# An antibody Fv against a T9SS type A sorting domain

How does an antibody grip a surface where greasy side chains sit among amides and exposed backbone? Nonpolar groups favor burial, but a polar group that gives up water needs a new hydrogen-bond partner. That was the problem posed by this site on a bacterial T9SS type A sorting domain-containing protein.

The target sequence: MKRLESYHLSQNYPNPFNPCTEISYHLPKPSFVTLKVYDVLGREMMTLVNEKKPAGTYKINLNALGLESGIYFYQLKTEDFTEKKKMILLK

The starting Fv: VH: EVQLQQSGTVLARPGASVKMSCEASGYTATINWMHWVKQRPGQGLEWIGAINLGSGKPSYIQKFKGKAKLTAVTSTTSVYMELSSLTNEDSAVYYCTLFLNIDQTFYWGQGTLVTVSA VL: EIVLTQSPVTLSVTPGDSVSLSCRASRDISKLLHWFQQTSHESPRLLIKYANKLESGIPSRFSGSGSGTDFTLSINSVETEDFGMYFCQQFQELPVTFGGGTKLEIK

All the structures and binding effects we will look at came from computer prediction, and none was measured. Binder residues carry HC or LC, for heavy or light chain, and all others belong to the target. Numbering runs sequentially along each chain. Each variant was built on, and compared with, the best design so far, which I will call the template.

## The heavy-chain loops

Let us begin with HC W33Q, in CDR-H1, where the tryptophan rested on G66 in a target loop. Predicted engagement of the target intensified, and this variant became the template. Glutamine kept the same contact, so perhaps the indole had been bulkier than this spot needed.

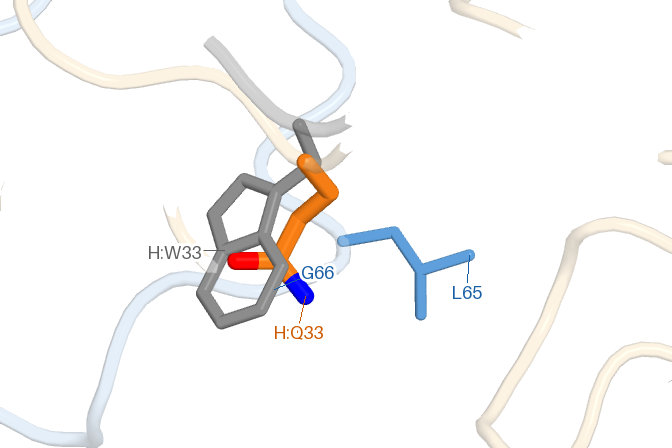
HC W33Q beside target L65 and G66, with the old side chain gray, the new one orange and target residues blue, as in all close-ups. These views use one predicted model apiece and draw its polar contacts as dashes; the discussion ignores those that don't recur across predictions.

HC I102V shortened a CDR-H3 isoleucine that lay against the target strand at T47 and L48. The modelled association was strongly disfavored relative to the template. Valine reached only L48, while HC I31 lost its packing on M45 and HC N101 lost M46. That one methyl group apparently helped seat both loops.

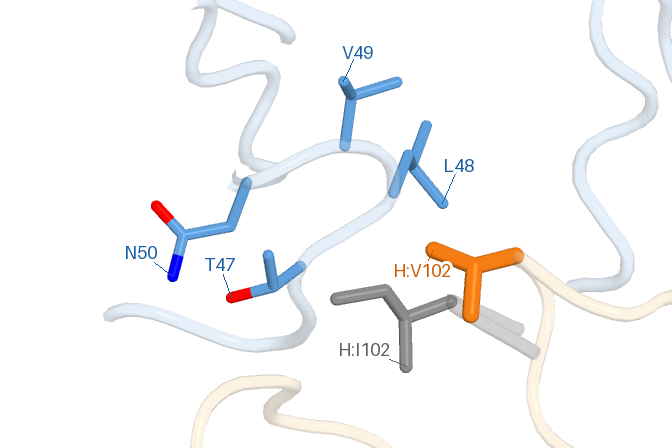
HC I102V with target T47, L48, V49 and N50.

HC Q33H replaced the glutamine lying on G66. The complex was predicted to bind about as tightly as the template, which stayed. Histidine also touched G66, and its ring seemed to offer nothing over the amide.

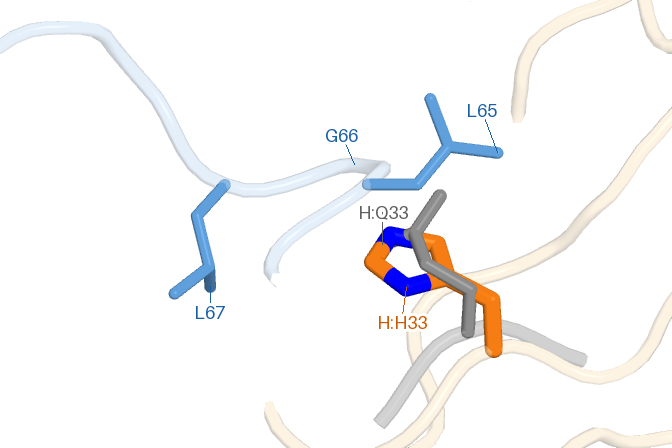
HC Q33H with target L65, G66 and L67.

HC T30A removed a CDR-H1 threonine that hydrogen-bonded to the backbone of E44 and M45. So edited, the binder was expected to bind about as strongly, and threonine was retained. Alanine merely leaned on E44, suggesting that those bonds were worth little, perhaps because water could replace them.

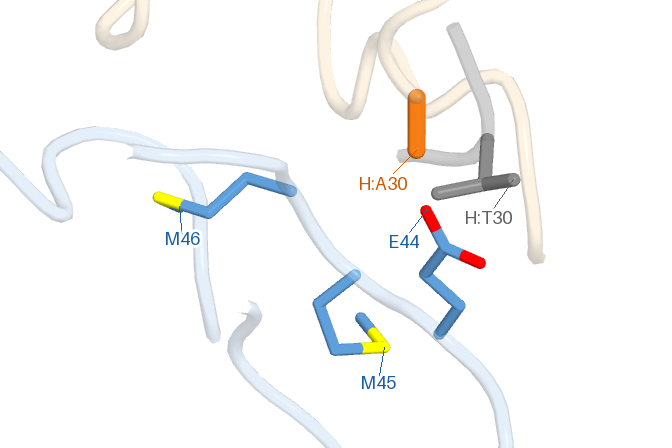
HC T30A with target E44, M45 and M46.

What about HC T30S, which kept a hydroxyl at that same backbone-binding position? Against the template, predicted binding was roughly a tie. Serine only grazed M45 and M46, another sign that the hydrogen bonds were dispensable.

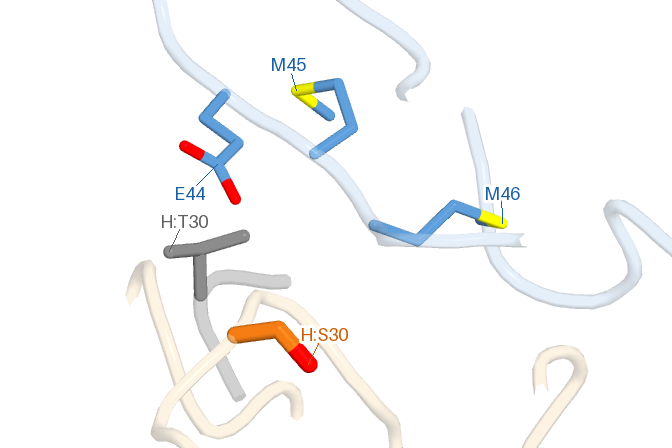
HC T30S with target E44, M45 and M46.

HC N101I changed a CDR-H3 asparagine that nestled against M46, L48 and N63 and hydrogen-bonded to the N63 backbone. The mutation was highly unfavorable for predicted binding and was dropped. The isoleucine could not be placed with confidence, so its contacts are unknown. Its side chain cannot hydrogen-bond, however, which may have outweighed any appeal of the nonpolar neighbors.

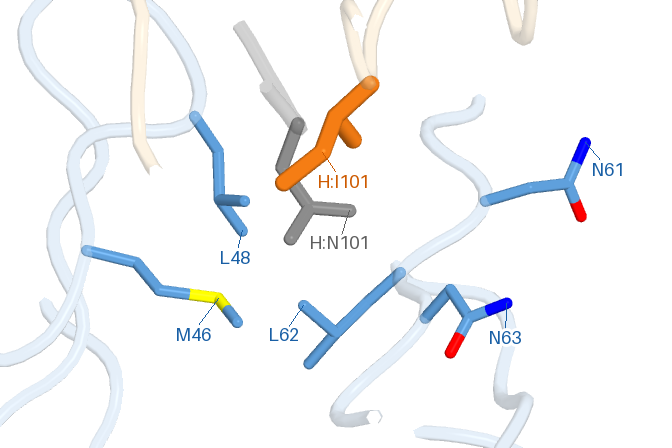
HC N101I with target M46, L48, N61, L62 and N63.

HC Q33L put a hydrocarbon in place of the glutamine on G66. Computed engagement intensified, giving a new template. Leucine covered L65 as well as G66, and HC N52 gained a hydrogen bond to the G66 backbone. The light chain adjusted too: LC Y50 reached N61, LC F91 moved from N63 and L65 to C20, and LC L32 left P19. A medium-sized nonpolar group plausibly matched L65 better than the indole or either polar side chain.

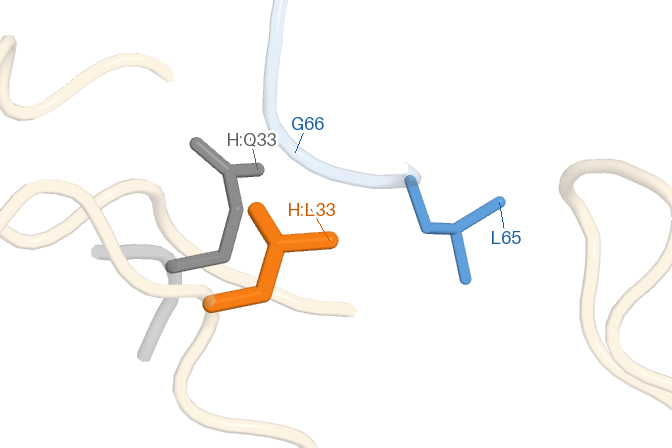
HC Q33L with target L65 and G66.

HC N101Q lengthened the amide that sat among M46, L48 and N63. The predicted association was disfavored, so asparagine stayed. Glutamine hydrogen-bonded to the backbone of both N61 and N63 and touched L48 and L62, but no longer M46. Around it, HC F99 lost its packing on N63, HC I102 on L48 and HC Q104 on N61. The extra methylene probably displaced the loop, costing more than the added bond repaid.

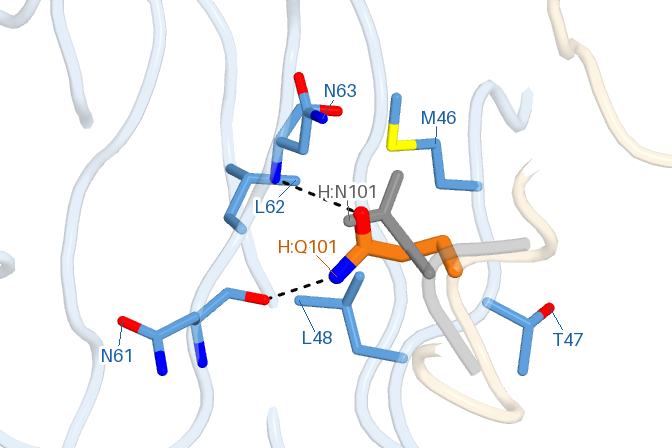
HC N101Q with target M46, T47, L48, N61, L62 and N63.

## The light chain around target C20 and L65

LC F91I exchanged the CDR-L3 phenylalanine resting on C20 for a branched aliphatic residue. The modelled complex bound about as tightly as the template and was not adopted. Isoleucine just brushed P19, C20, N63 and L65, and HC I31 lost its main-chain hydrogen bond with M45. An aromatic ring did not appear essential here.

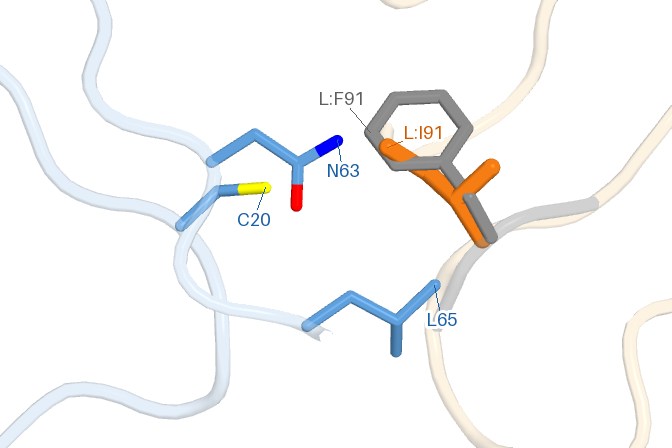
LC F91I with target C20, N63 and L65.

LC L94F enlarged the CDR-L3 leucine that met L65. With this mutation the binder was expected to bind less strongly, and leucine was kept. Phenylalanine still touched L65, so the contacts do not explain the decline.

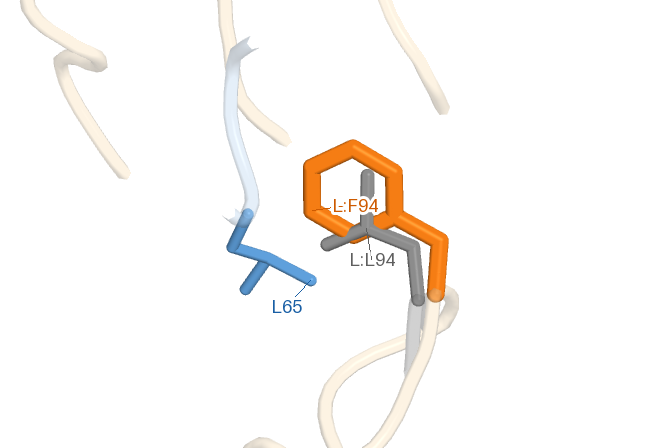
LC L94F with target L65.

LC Y50F took the hydroxyl off a CDR-L2 tyrosine spanning C20 and N61. In predicted binding, the advantage went to the template. The ring lost N61 and only skimmed C20, while LC F91 returned from C20 to N63 and L65, and LC L32 regained P19. The hydroxyl may have helped position the ring, although no hydrogen bond from it was evident.

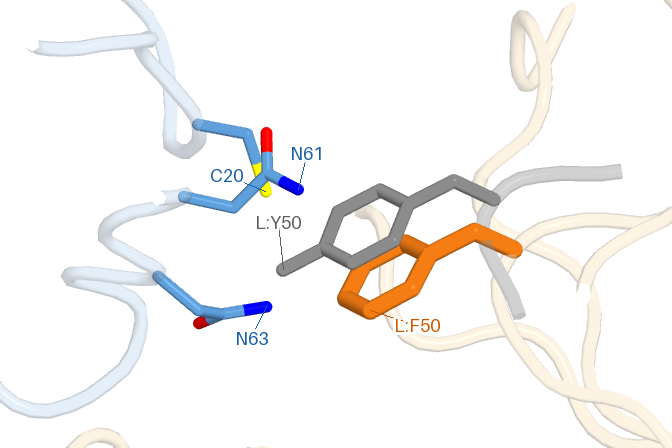
LC Y50F with target C20, N61 and N63.

LC Y50Q offered the same C20 and N61 surface a polar group without a ring. This was strongly unfavorable for computed binding, and tyrosine stayed. Glutamine hydrogen-bonded to N61 but left C20. LC F91 and LC L32 shifted as in the previous variant, and HC L33 lost L65. Together, the two variants suggest that both ring and hydroxyl mattered, with one new hydrogen bond a poor substitute.

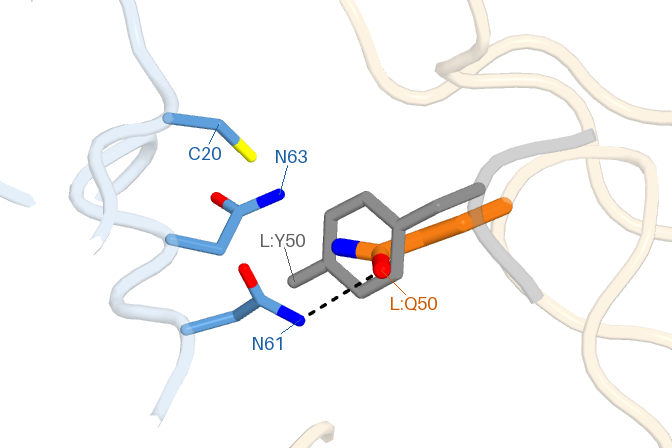
LC Y50Q with target C20, N61 and N63.

## The CDR3 loops around target N63

HC F99L replaced the CDR-H3 phenylalanine lying against N63. Predicted engagement waned sharply, and the template stood. Leucine still touched N63, but HC N52 lost its bond to the G66 backbone and HC I102 lost T47. I would infer that the ring also braced the surrounding loops.

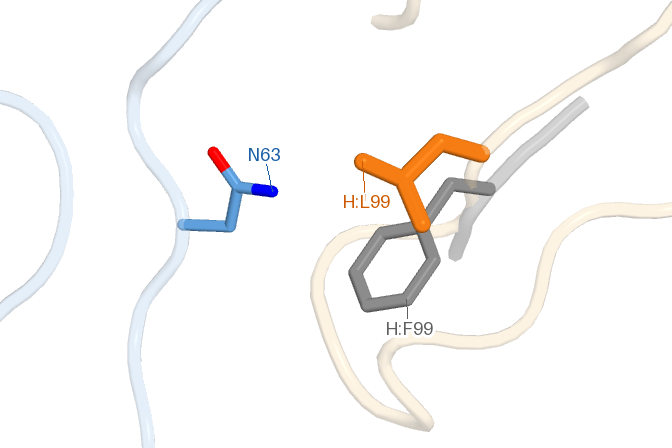
HC F99L with target N63.

LC F91W introduced a larger ring where phenylalanine met C20. The modelled association was disfavored, and phenylalanine remained. Tryptophan hydrogen-bonded to N63 and packed against N63 and L65 instead of C20. LC L32 regained P19, but LC Y50 lost N61. Since isoleucine had been tolerated, excess bulk was a plausible cause.

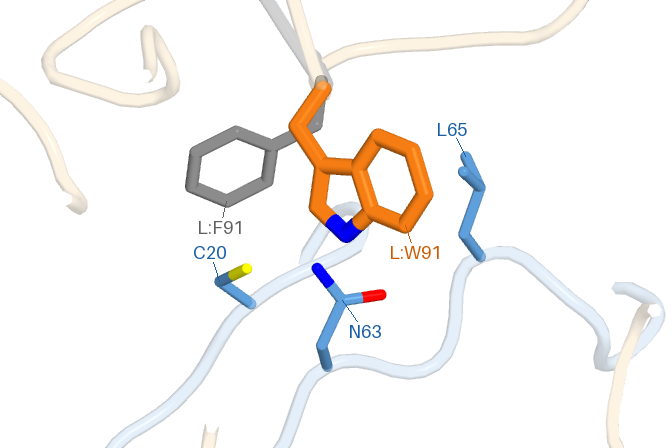
LC F91W with target C20, N63 and L65.

## CDR-H1 along the target methionines

HC T30L replaced the threonine, which in this template rested on M46. The complex was predicted to bind about as tightly, so the template was unchanged. Leucine found no lasting contact, consistent with a peripheral position that contributed little.

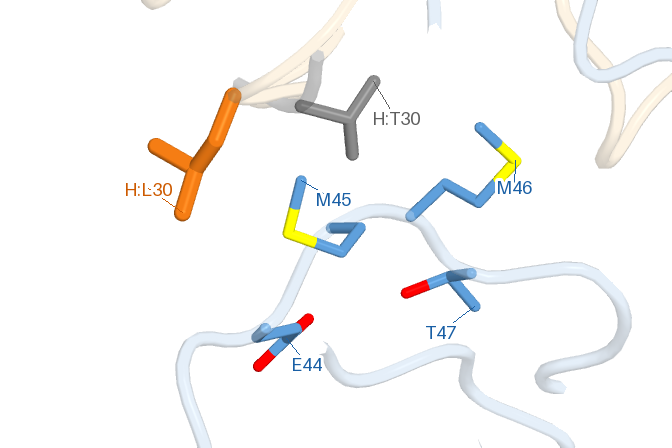
HC T30L with target E44, M45, M46 and T47.

HC I31S shrank an isoleucine that packed against M45 and L67 and shared a main-chain hydrogen bond with M45. So edited, the binder was expected to bind more strongly, and it became the template. Serine gave up L67 but kept both interactions with M45 and added another hydrogen bond to its backbone. A small hydroxyl-bearing side chain probably suited this exposed strand edge better than a branched hydrocarbon.

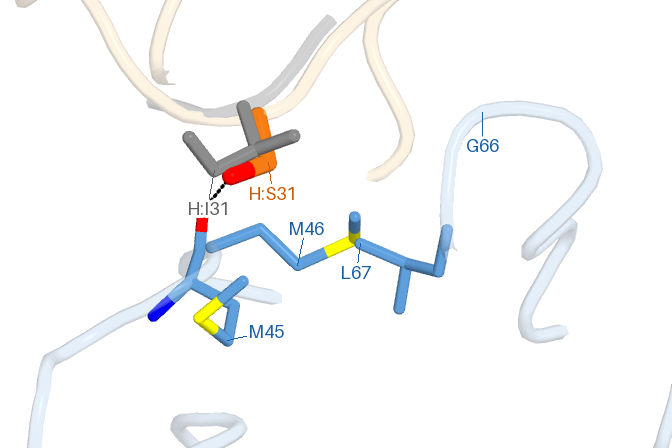
HC I31S with target M45, M46, G66 and L67.

That variant, HC I31S/W33L relative to the start, was the best overall. Its predicted binding was far better than the starting design's, and its interface was modelled with confidence.

The final Fv: VH: EVQLQQSGTVLARPGASVKMSCEASGYTATSNLMHWVKQRPGQGLEWIGAINLGSGKPSYIQKFKGKAKLTAVTSTTSVYMELSSLTNEDSAVYYCTLFLNIDQTFYWGQGTLVTVSA VL: EIVLTQSPVTLSVTPGDSVSLSCRASRDISKLLHWFQQTSHESPRLLIKYANKLESGIPSRFSGSGSGTDFTLSINSVETEDFGMYFCQQFQELPVTFGGGTKLEIK

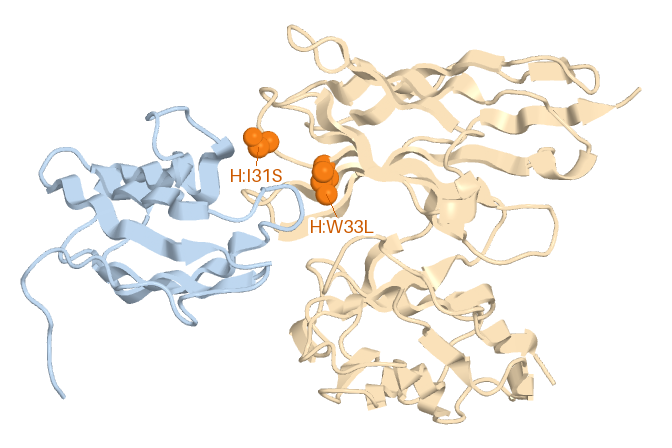
The whole final complex, with the target pale blue, the binder pale orange and side chains that differ from the start as orange spheres.

## What this target wants

The predictions favored a closely fitted CDR-H3: an aromatic ring at HC 99 against N63, the short amide of HC N101 on the N63 backbone, and the full reach of HC I102 across T47 and L48. In CDR-H1 they favored serine at HC 31 for the M45 backbone and leucine at HC 33 over L65 and G66. On the light chain, they preferred tyrosine at LC 50 across C20 and N61, a moderate hydrophobe at LC 91 and leucine at LC 94. HC 30 tolerated every replacement tried.

The salt bridge from HC K57 to E68 was present in both the starting and final models, as were hydrogen bonds from HC Q104 and LC Q92 to the backbone of N61 and N18, respectively. These positions were never varied, so their worth remains untested.

The predictions argued against trimming HC F99 or HC I102, making HC 101 longer or nonpolar, and placing bulkier rings at HC 33, LC 91 or LC 94. Nor did they reward hydrogen bonds for their own sake: a new one went with better predicted binding only where the neighboring residues held on to the target.